# Changing a helical minibinder against a cyclophilin-like protein

The starting design is a 67-residue minibinder that lays two helices across its target, a cyclophilin TM1367-like domain-containing protein from Halobacteria.

Target sequence: MSDLRVTVADRDLEAEWTDDAPETRAALEAALPVAGEATRWGDELYFDLELDAPLENAREAVPEGAIAYWPAGGKLCLFWGPTPASEDGEPRAAAPVTVVGRVTDTEPLDELDGEARVRLENDRQ

Starting design: FPLIEFDGLSEEELEEAEAEYRALAKQGVPIHLKIMGGIEASEEEKEIFDLVMRSFENLRAFKKRNQ

Structure prediction before any mutation:
Amino acid sequence: MSDLRVTVADRDLEAEWTDDAPETRAALEAALPVAGEATRWGDELYFDLELDAPLENAREAVPEGAIAYWPAGGKLCLFWGPTPASEDGEPRAAAPVTVVGRVTDTEPLDELDGEARVRLENDRQ
Amino acid sequence: FPLIEFDGLSEEELEEAEAEYRALAKQGVPIHLKIMGGIEASEEEKEIFDLVMRSFENLRAFKKRNQ
């Protein structure tokens, strides 16, 4: 059982919330389901989403599978590998972002080409 | 600005190409932030950004073939 279902194009992925972004989690969870046509930046997809949330424990280097929010631009982001901002091949955002969740297995994204529609929804039963 | 290619390079040439890519990417990151923040990029900035994205994909594909 996962906390979230993340759909990228025709791929369904499981994800879990983190514990270190409670305000952002609350705002995102209340807004679910959310979706958008995501823009590609390396092994990152992002789309417009307005949440009333601050930066929380924000960082540039993020874990593989990170679901993150950038409040300044109103962007929800999904990372699964290097971006042009990466220094050592690690997933890395262009600015500090709030990591709110994590896709547990990113392998289905390895061969994803270009932009895609992204959807997040609650996966509780 | 030339698109950076990685195939067919000697080890020394590959090191140079990766260093050149890093320098190009460093220019592209602030442009990306500008675009994400809703600020219009100049034509020169758009050209640099496009080169970063295409060069990144060349590097990604190269590393995948040689992992």

All structures and binding effects here are computed predictions, and experiments might show otherwise.

The binder's first helix sets Val29, His32, Leu33 and Met36 against a largely aromatic and nonpolar target surface that includes Trp41, Tyr46, Trp70 and Ala94. The second helix also meets target Trp41, covers the target loop around Pro84 and forms salt bridges. Each round changes the binder, starting from the best design so far, called the template.

## Round 1: methionine 36 to phenylalanine

Problem: Met36 rests against target Tyr46, Trp70 and Lys75, with a backbone hydrogen bond to that lysine. How does a ring fare here?

Solution: The change is predicted to impair binding severely, and the template stays. No reliable pose emerges; perhaps the rigid ring fits less easily than flexible methionine.

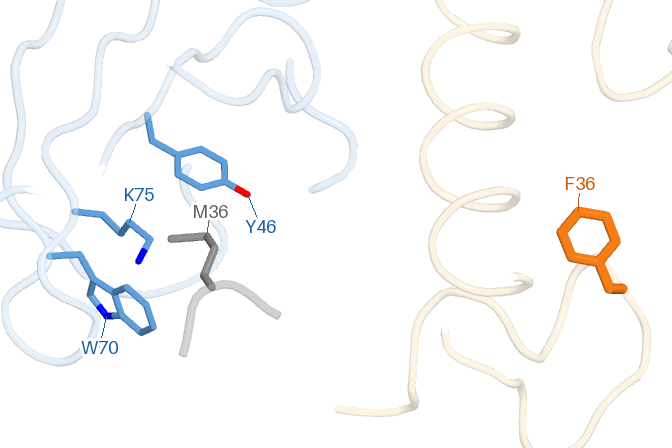
Methionine 36 (gray) to phenylalanine (orange), overlaid on the template's pose, with target Tyr46, Trp70 and Lys75 in blue. These views use one predicted model apiece and draw its polar contacts as dashes; some don't hold up in repeat predictions, and the text doesn't count them.

## Round 2: methionine 36 to valine, phenylalanine 49 to isoleucine

Problem: Met36 lies by target Tyr46 and Trp70, and Phe49, on the second helix, touches target Trp41. What do branched aliphatic replacements do?

Solution: They are predicted to be very harmful and are dropped. With no dependable pose, lost reach at 36 and lost aromatic surface at 49 both remain possible causes.

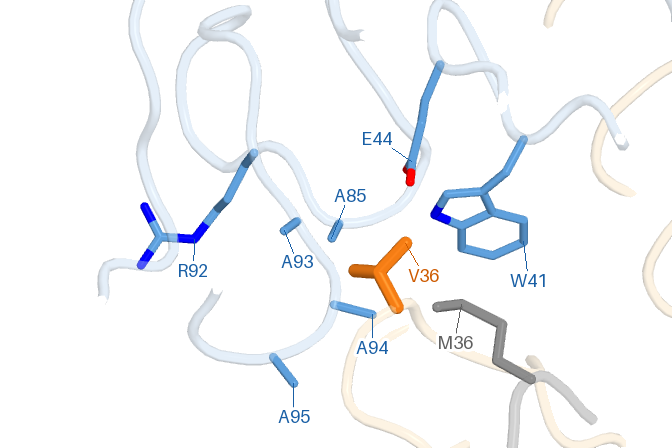
Methionine 36 to valine, overlaid on the template's pose, with target residues including Trp41, Glu44 and Ala94.

## Round 3: histidine 32 to methionine, methionine 53 to tryptophan

Problem: His32 contacts target Trp41 and Tyr46, while Met53 meets that tryptophan from the second helix. What follows from replacing both?

Solution: Predicted binding hardly moves, so the template stands. Met32 adds target Ala94, and Trp53 adds target Arg40 and Gly42. Touching more of the target is evidently not enough.

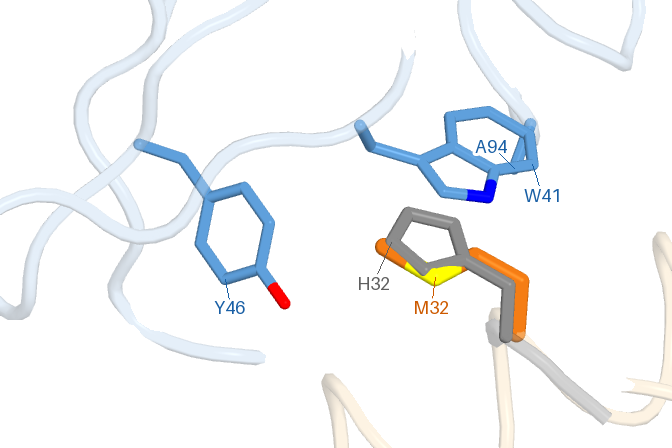
Histidine 32 to methionine, with target Trp41, Tyr46 and Ala94.

## Round 4: leucine 33 to phenylalanine

Problem: Leu33 nestles against target Trp70, Ala94 and Ala95. Does a larger hydrophobic residue suit this spot?

Solution: A large loss of binding is predicted, and leucine stays. The binder cannot be placed with confidence, possibly because the ring has the wrong shape for this space.

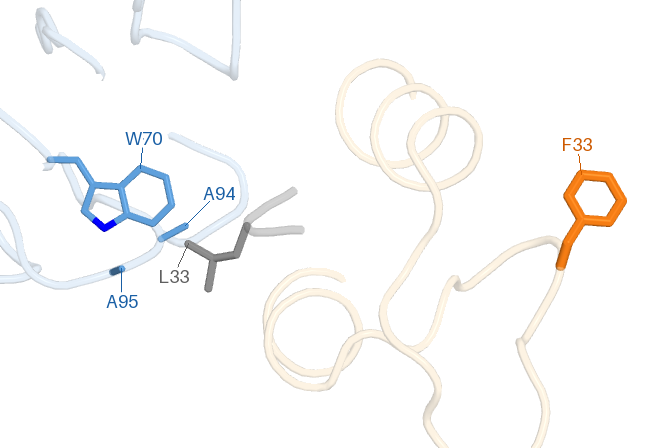
Leucine 33 to phenylalanine, overlaid on the template's pose, with target Trp70, Ala94 and Ala95.

## Round 5: leucine 33 to isoleucine, valine 52 to isoleucine

Problem: Leu33 sits by target Trp70, and Val52, on the second helix, touches target Trp41 and Pro84. How do two conservative changes fare?

Solution: Together they are predicted to impair binding greatly and are discarded. The pose is uncertain. Isoleucine branches nearer the backbone than leucine and is larger than valine, so either change could spoil the fit.

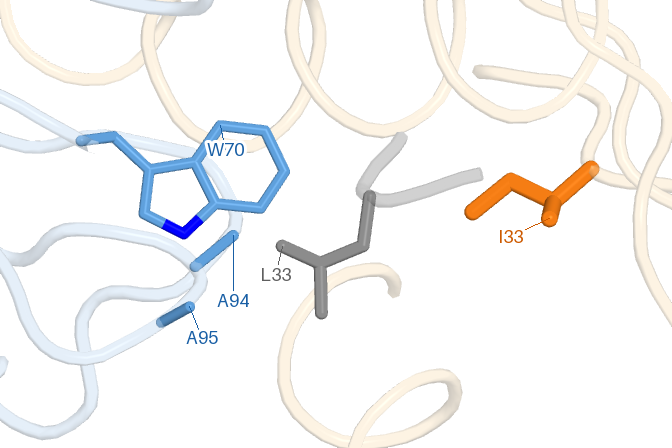
Leucine 33 to isoleucine, overlaid on the template's pose, with target Trp70, Ala94 and Ala95.

## Round 6: valine 29 to tyrosine, lysine 64 to tyrosine

Problem: Val29 contacts target Ala85 and Ala94, and Lys64, late in the second helix, forms a salt bridge with target Glu111. What do tyrosines bring?

Solution: The pair is predicted to be very harmful and is not kept. Tyr29 hydrogen-bonds to the backbone of target Ala85 but leaves Ala94, while Tyr64 trades the salt bridge for target Pro82 and Gly89. Binder Tyr21 gains a hydrogen bond to target Pro84 as binder Val52 loses touch with it. The new bonds may not repay the disturbed packing and charge pairing.

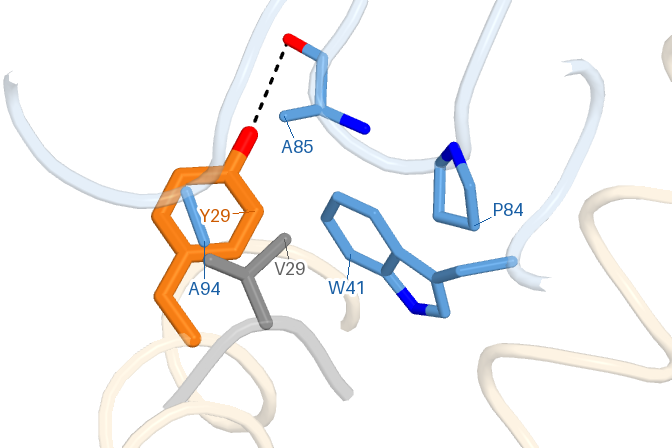
Valine 29 to tyrosine, with target Trp41, Pro84, Ala85 and Ala94.

## Round 7: phenylalanine 49 to tyrosine

Problem: Phe49 leans on target Trp41. Does adding a hydroxyl matter?

Solution: It is predicted to improve binding greatly, and this variant becomes the template. Tyr49 touches the same tryptophan, so the contacts do not explain the gain. A ring with a polar tip may simply suit this location better.

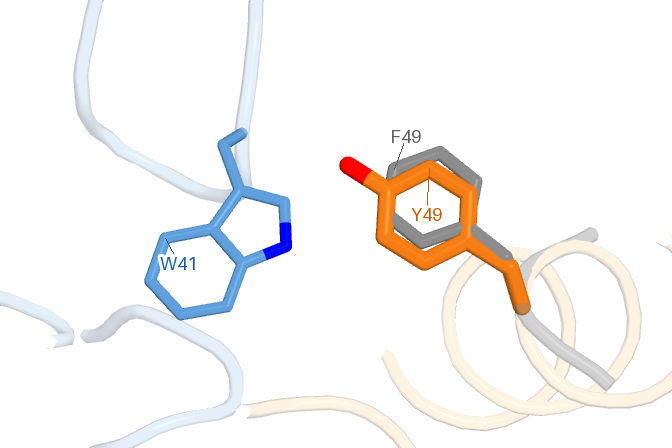
Phenylalanine 49 to tyrosine, with target Trp41.

## Round 8: glycine 37 to leucine, arginine 60 to lysine

Problem: Gly37, on the first helix, only grazes target Trp70. Arg60, on the second, pairs with target Asp43 close to the target's positively charged Arg40. What happens when both change?

Solution: The combination is predicted to be helpful, and both changes enter the template. Leu37 lies against target Trp70, Lys60 keeps the same charged neighbours, and binder Leu33 loses target Ala95. Leucine plausibly adds buried surface and steadies the helix, though neither change is tested alone.

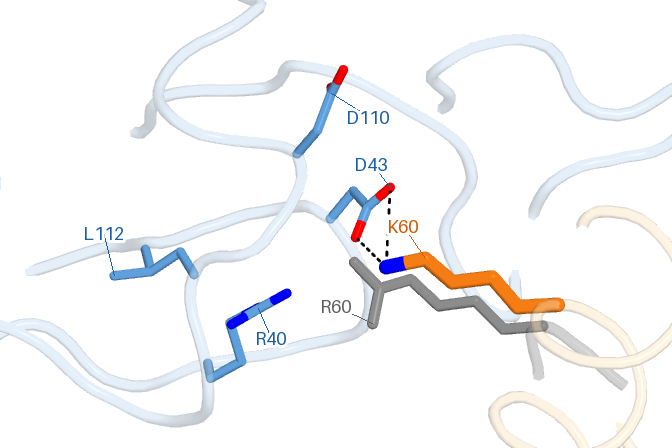
Arginine 60 to lysine, with target Arg40, Asp43, Asp110 and Leu112.

## Round 9: histidine 32 to tryptophan, methionine 36 to proline

Problem: His32 now hydrogen-bonds to target Trp41 and touches target Tyr46, while Met36 holds its original contacts. How do these two ring-shaped residues compare?

Solution: They are predicted to impair binding, leaving the template in place. Trp32 reaches target Ala94 but lacks the hydrogen bond, Pro36 retains only target Trp70, and second-helix contacts rearrange. Proline may also distort the first helix.

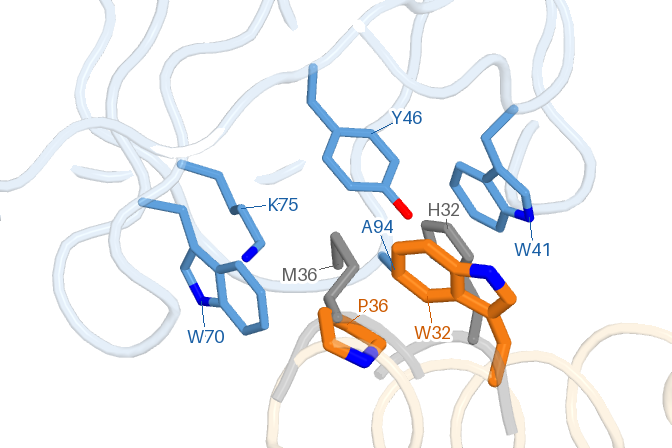
Methionine 36 to proline and histidine 32 to tryptophan, with target Trp41, Tyr46, Trp70 and Lys75.

## Round 10: leucine 33 to arginine, methionine 36 to phenylalanine

Problem: Leu33 touches target Trp70 and Ala94, and Met36 shares that tryptophan. What about a charge beside a ring?

Solution: Predicted binding falls sharply, and neither change is kept. Arg33 hydrogen-bonds to the backbone of target Ala94 but leaves Trp70. Phe36 keeps methionine's partners and adds target Cys77, while binder His32 loses its hydrogen bond. Both a charge in a nonpolar site and the ring, unfavourable alone in round 1, may contribute.

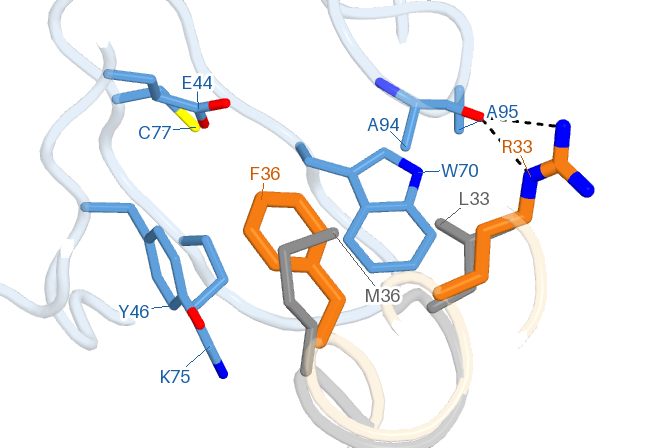
Methionine 36 to phenylalanine and leucine 33 to arginine, with target Tyr46, Trp70, Cys77 and Ala94.

## Round 11: glutamate 12 to lysine, arginine 22 to phenylalanine

Problem: On the first helix, Glu12 makes no lasting target contact, and Arg22 brushes target Ser86 and Glu87. Do these positions count?

Solution: The changes are predicted to be harmless but no help, and are left out. Lys12 stays unengaged, Phe22 rests on target Glu87, and binder Met36 loses its packing with target Lys75.

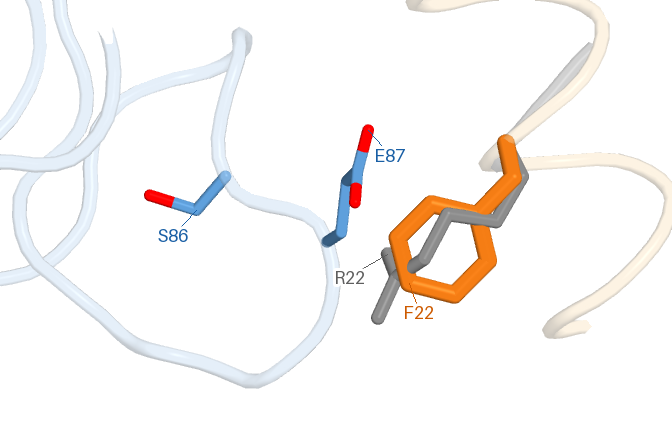
Arginine 22 to phenylalanine, with target Ser86 and Glu87.

## Round 12: arginine 22 to phenylalanine

Problem: What if only Arg22, skimming target Ser86 and Glu87, is replaced?

Solution: Again predicted binding is about the same, and the template holds. Phe22 meets target Glu87, a charged loop residue that probably offers a ring little reward.

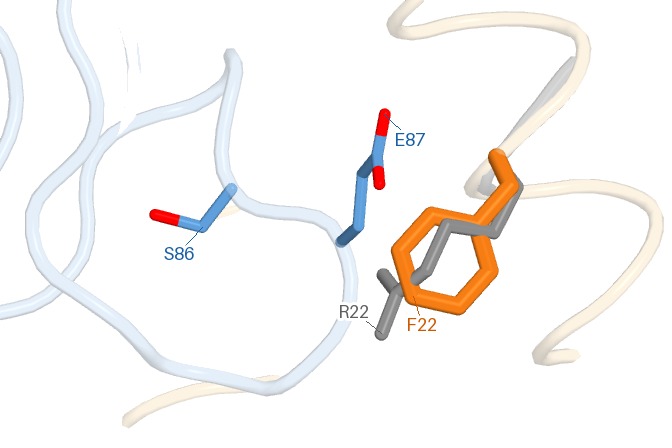
Arginine 22 to phenylalanine alone, with target Ser86 and Glu87.

## Round 13: glutamine 27 to lysine

Problem: Gln27, on the first helix, has no regular target partner. Does a positive charge make a difference?

Solution: The change is predicted to be neutral and is not adopted. Lys27 finds no partner either, which likely explains the result.

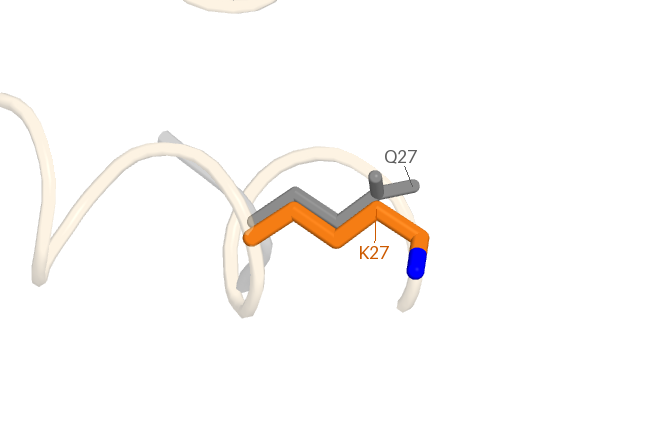
Glutamine 27 to lysine, with no target residue near enough to draw.

## Round 14: methionine 36 to leucine

Problem: How does leucine do in place of Met36, against target Tyr46, Trp70 and Lys75?

Solution: It is predicted to be harmless, though the template keeps methionine. Leu36 preserves those contacts and the backbone hydrogen bond, despite shifts nearby. The site seems to accept a medium-sized aliphatic chain more readily than a ring.

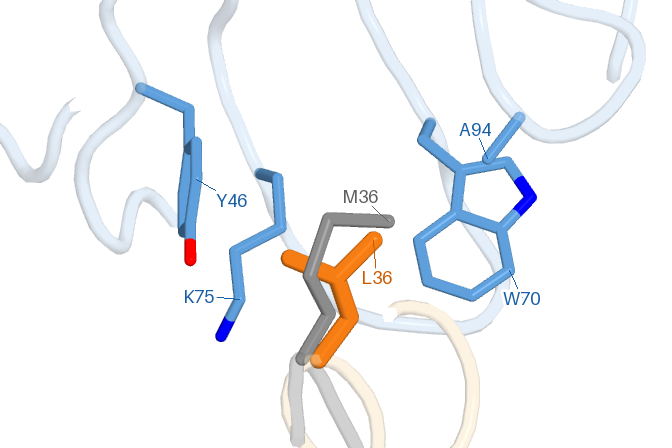
Methionine 36 to leucine, with target Tyr46, Trp70, Lys75 and Ala94.

## Round 15: proline 2 to arginine, alanine 41 to leucine

Problem: The binder's Pro2 and Ala41 lie in loops, without persistent target contact. What does changing them do?

Solution: The pair is predicted to improve binding and joins the template. Neither new residue engages the target. Binder Tyr49 switches from packing against target Trp41 to hydrogen-bonding with it, binder Met53 gains target Trp41 and Pro84, and binder Val29 loses a contact with that tryptophan. The effect is presumably indirect, and its source is unclear.

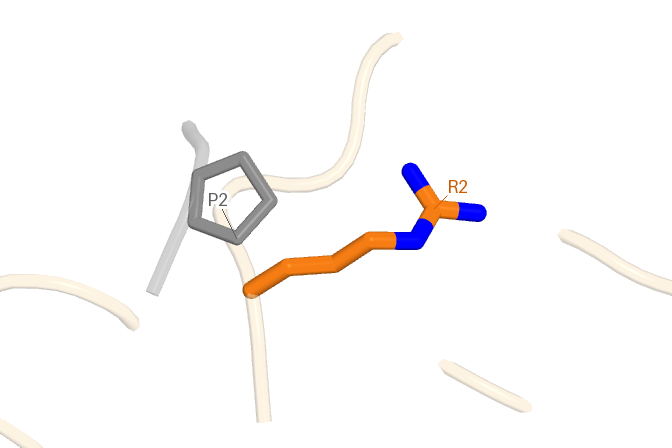
Proline 2 to arginine, with no target residue near enough to draw.

## Round 16: alanine 19 to lysine, leucine 59 to glutamine

Problem: Ala19 and Leu59, one on each helix, lack stable target contacts. What comes of making them polar?

Solution: No real shift in binding is predicted, so the template remains. Both replacements stay out of the interface.

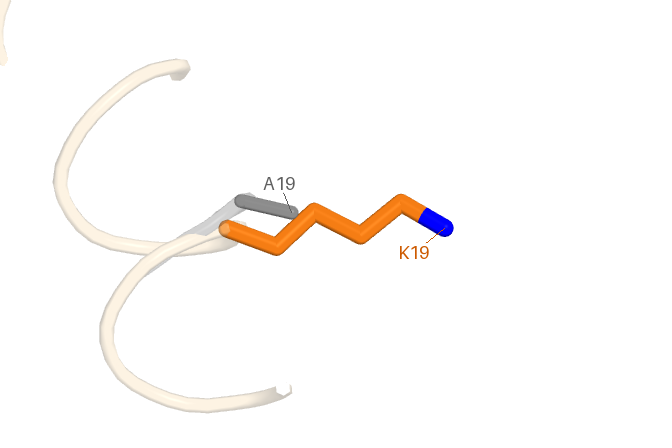
Alanine 19 to lysine, with no target residue near enough to draw.

## Round 17: histidine 32 to valine, methionine 53 to isoleucine

Problem: His32 hydrogen-bonds to target Trp41 and touches target Tyr46, while Met53 spans target Trp41 and Pro84. How do branched side chains compare?

Solution: They are predicted to be harmless, without displacing the template. Each touches only target Trp41, and binder Tyr49 loses its hydrogen bond. Renewed packing of binder Tyr49 and Val52 against that tryptophan may compensate.

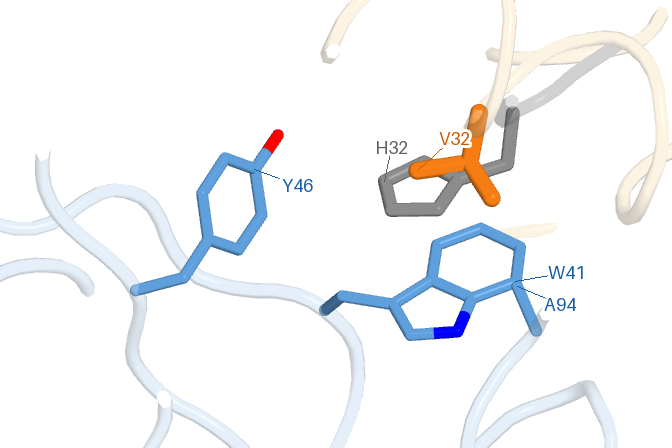
Histidine 32 to valine, with target Trp41, Tyr46 and Ala94.

## Round 18: histidine 32 to leucine, phenylalanine 56 to methionine

Problem: His32 adjoins target Trp41 and Tyr46, and Phe56, on the second helix, covers target Gly42, Pro82, Thr83 and Pro84. What if both rings go?

Solution: The pair is predicted to be harmful and is set aside. Both replacements keep those neighbours, but hydrogen bonds from binder positions 32 and 49 disappear, and binder Met53 leaves target Pro84. Since round 17 tolerates losing those bonds, the missing ring at 56 is a plausible but unproven cause.

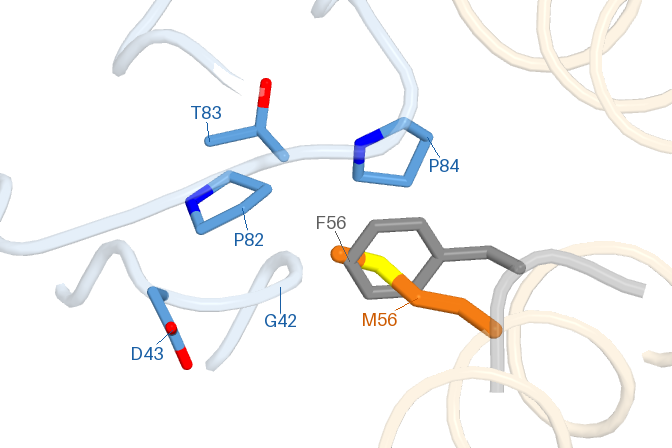
Phenylalanine 56 to methionine, with target Gly42, Pro82, Thr83 and Pro84.

## The resulting design

The best design overall comes from round 15 and is predicted to bind far better than the start. It carries proline 2 to arginine, glycine 37 to leucine, alanine 41 to leucine, phenylalanine 49 to tyrosine and arginine 60 to lysine.

Final sequence: FRLIEFDGLSEEELEEAEAEYRALAKQGVPIHLKIMLGIELSEEEKEIYDLVMRSFENLKAFKKRNQ

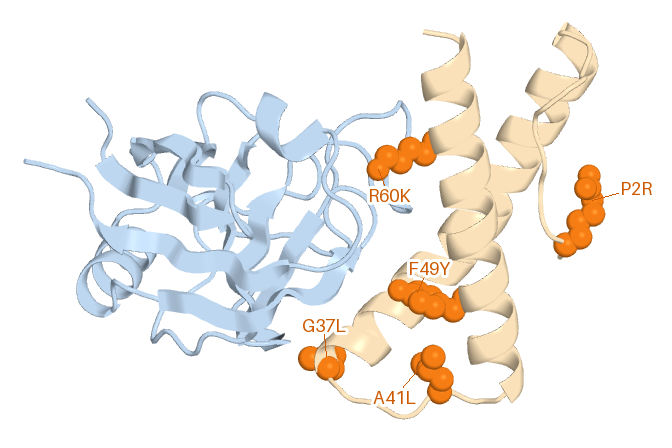
The final complex, with the target pale blue, the binder pale orange and side chains that differ from the start as orange spheres.

## What this target wants

On the binder's first helix, the predictions favor aliphatic side chains against the target's Tyr46, Trp70 and Ala94 surface: valine at 29, leucine at 33 and 37, and methionine or leucine at 36. On the second, they favor tyrosine at 49 beside target Trp41, the clearest single gain. They also retain phenylalanine at 56 over the target's Pro84 loop and a positive charge at 60 facing target Asp43. Binder positions 32 and 53 accept some nonpolar alternatives, while binder Leu37, Lys60, Arg2 and Leu41 have support only from paired changes.

The predictions argue against phenylalanine at 33 or 36. On the weaker evidence of paired changes, they also discourage isoleucine or arginine at 33, valine or proline at 36, tyrosines at 29 and 64, and methionine at 56.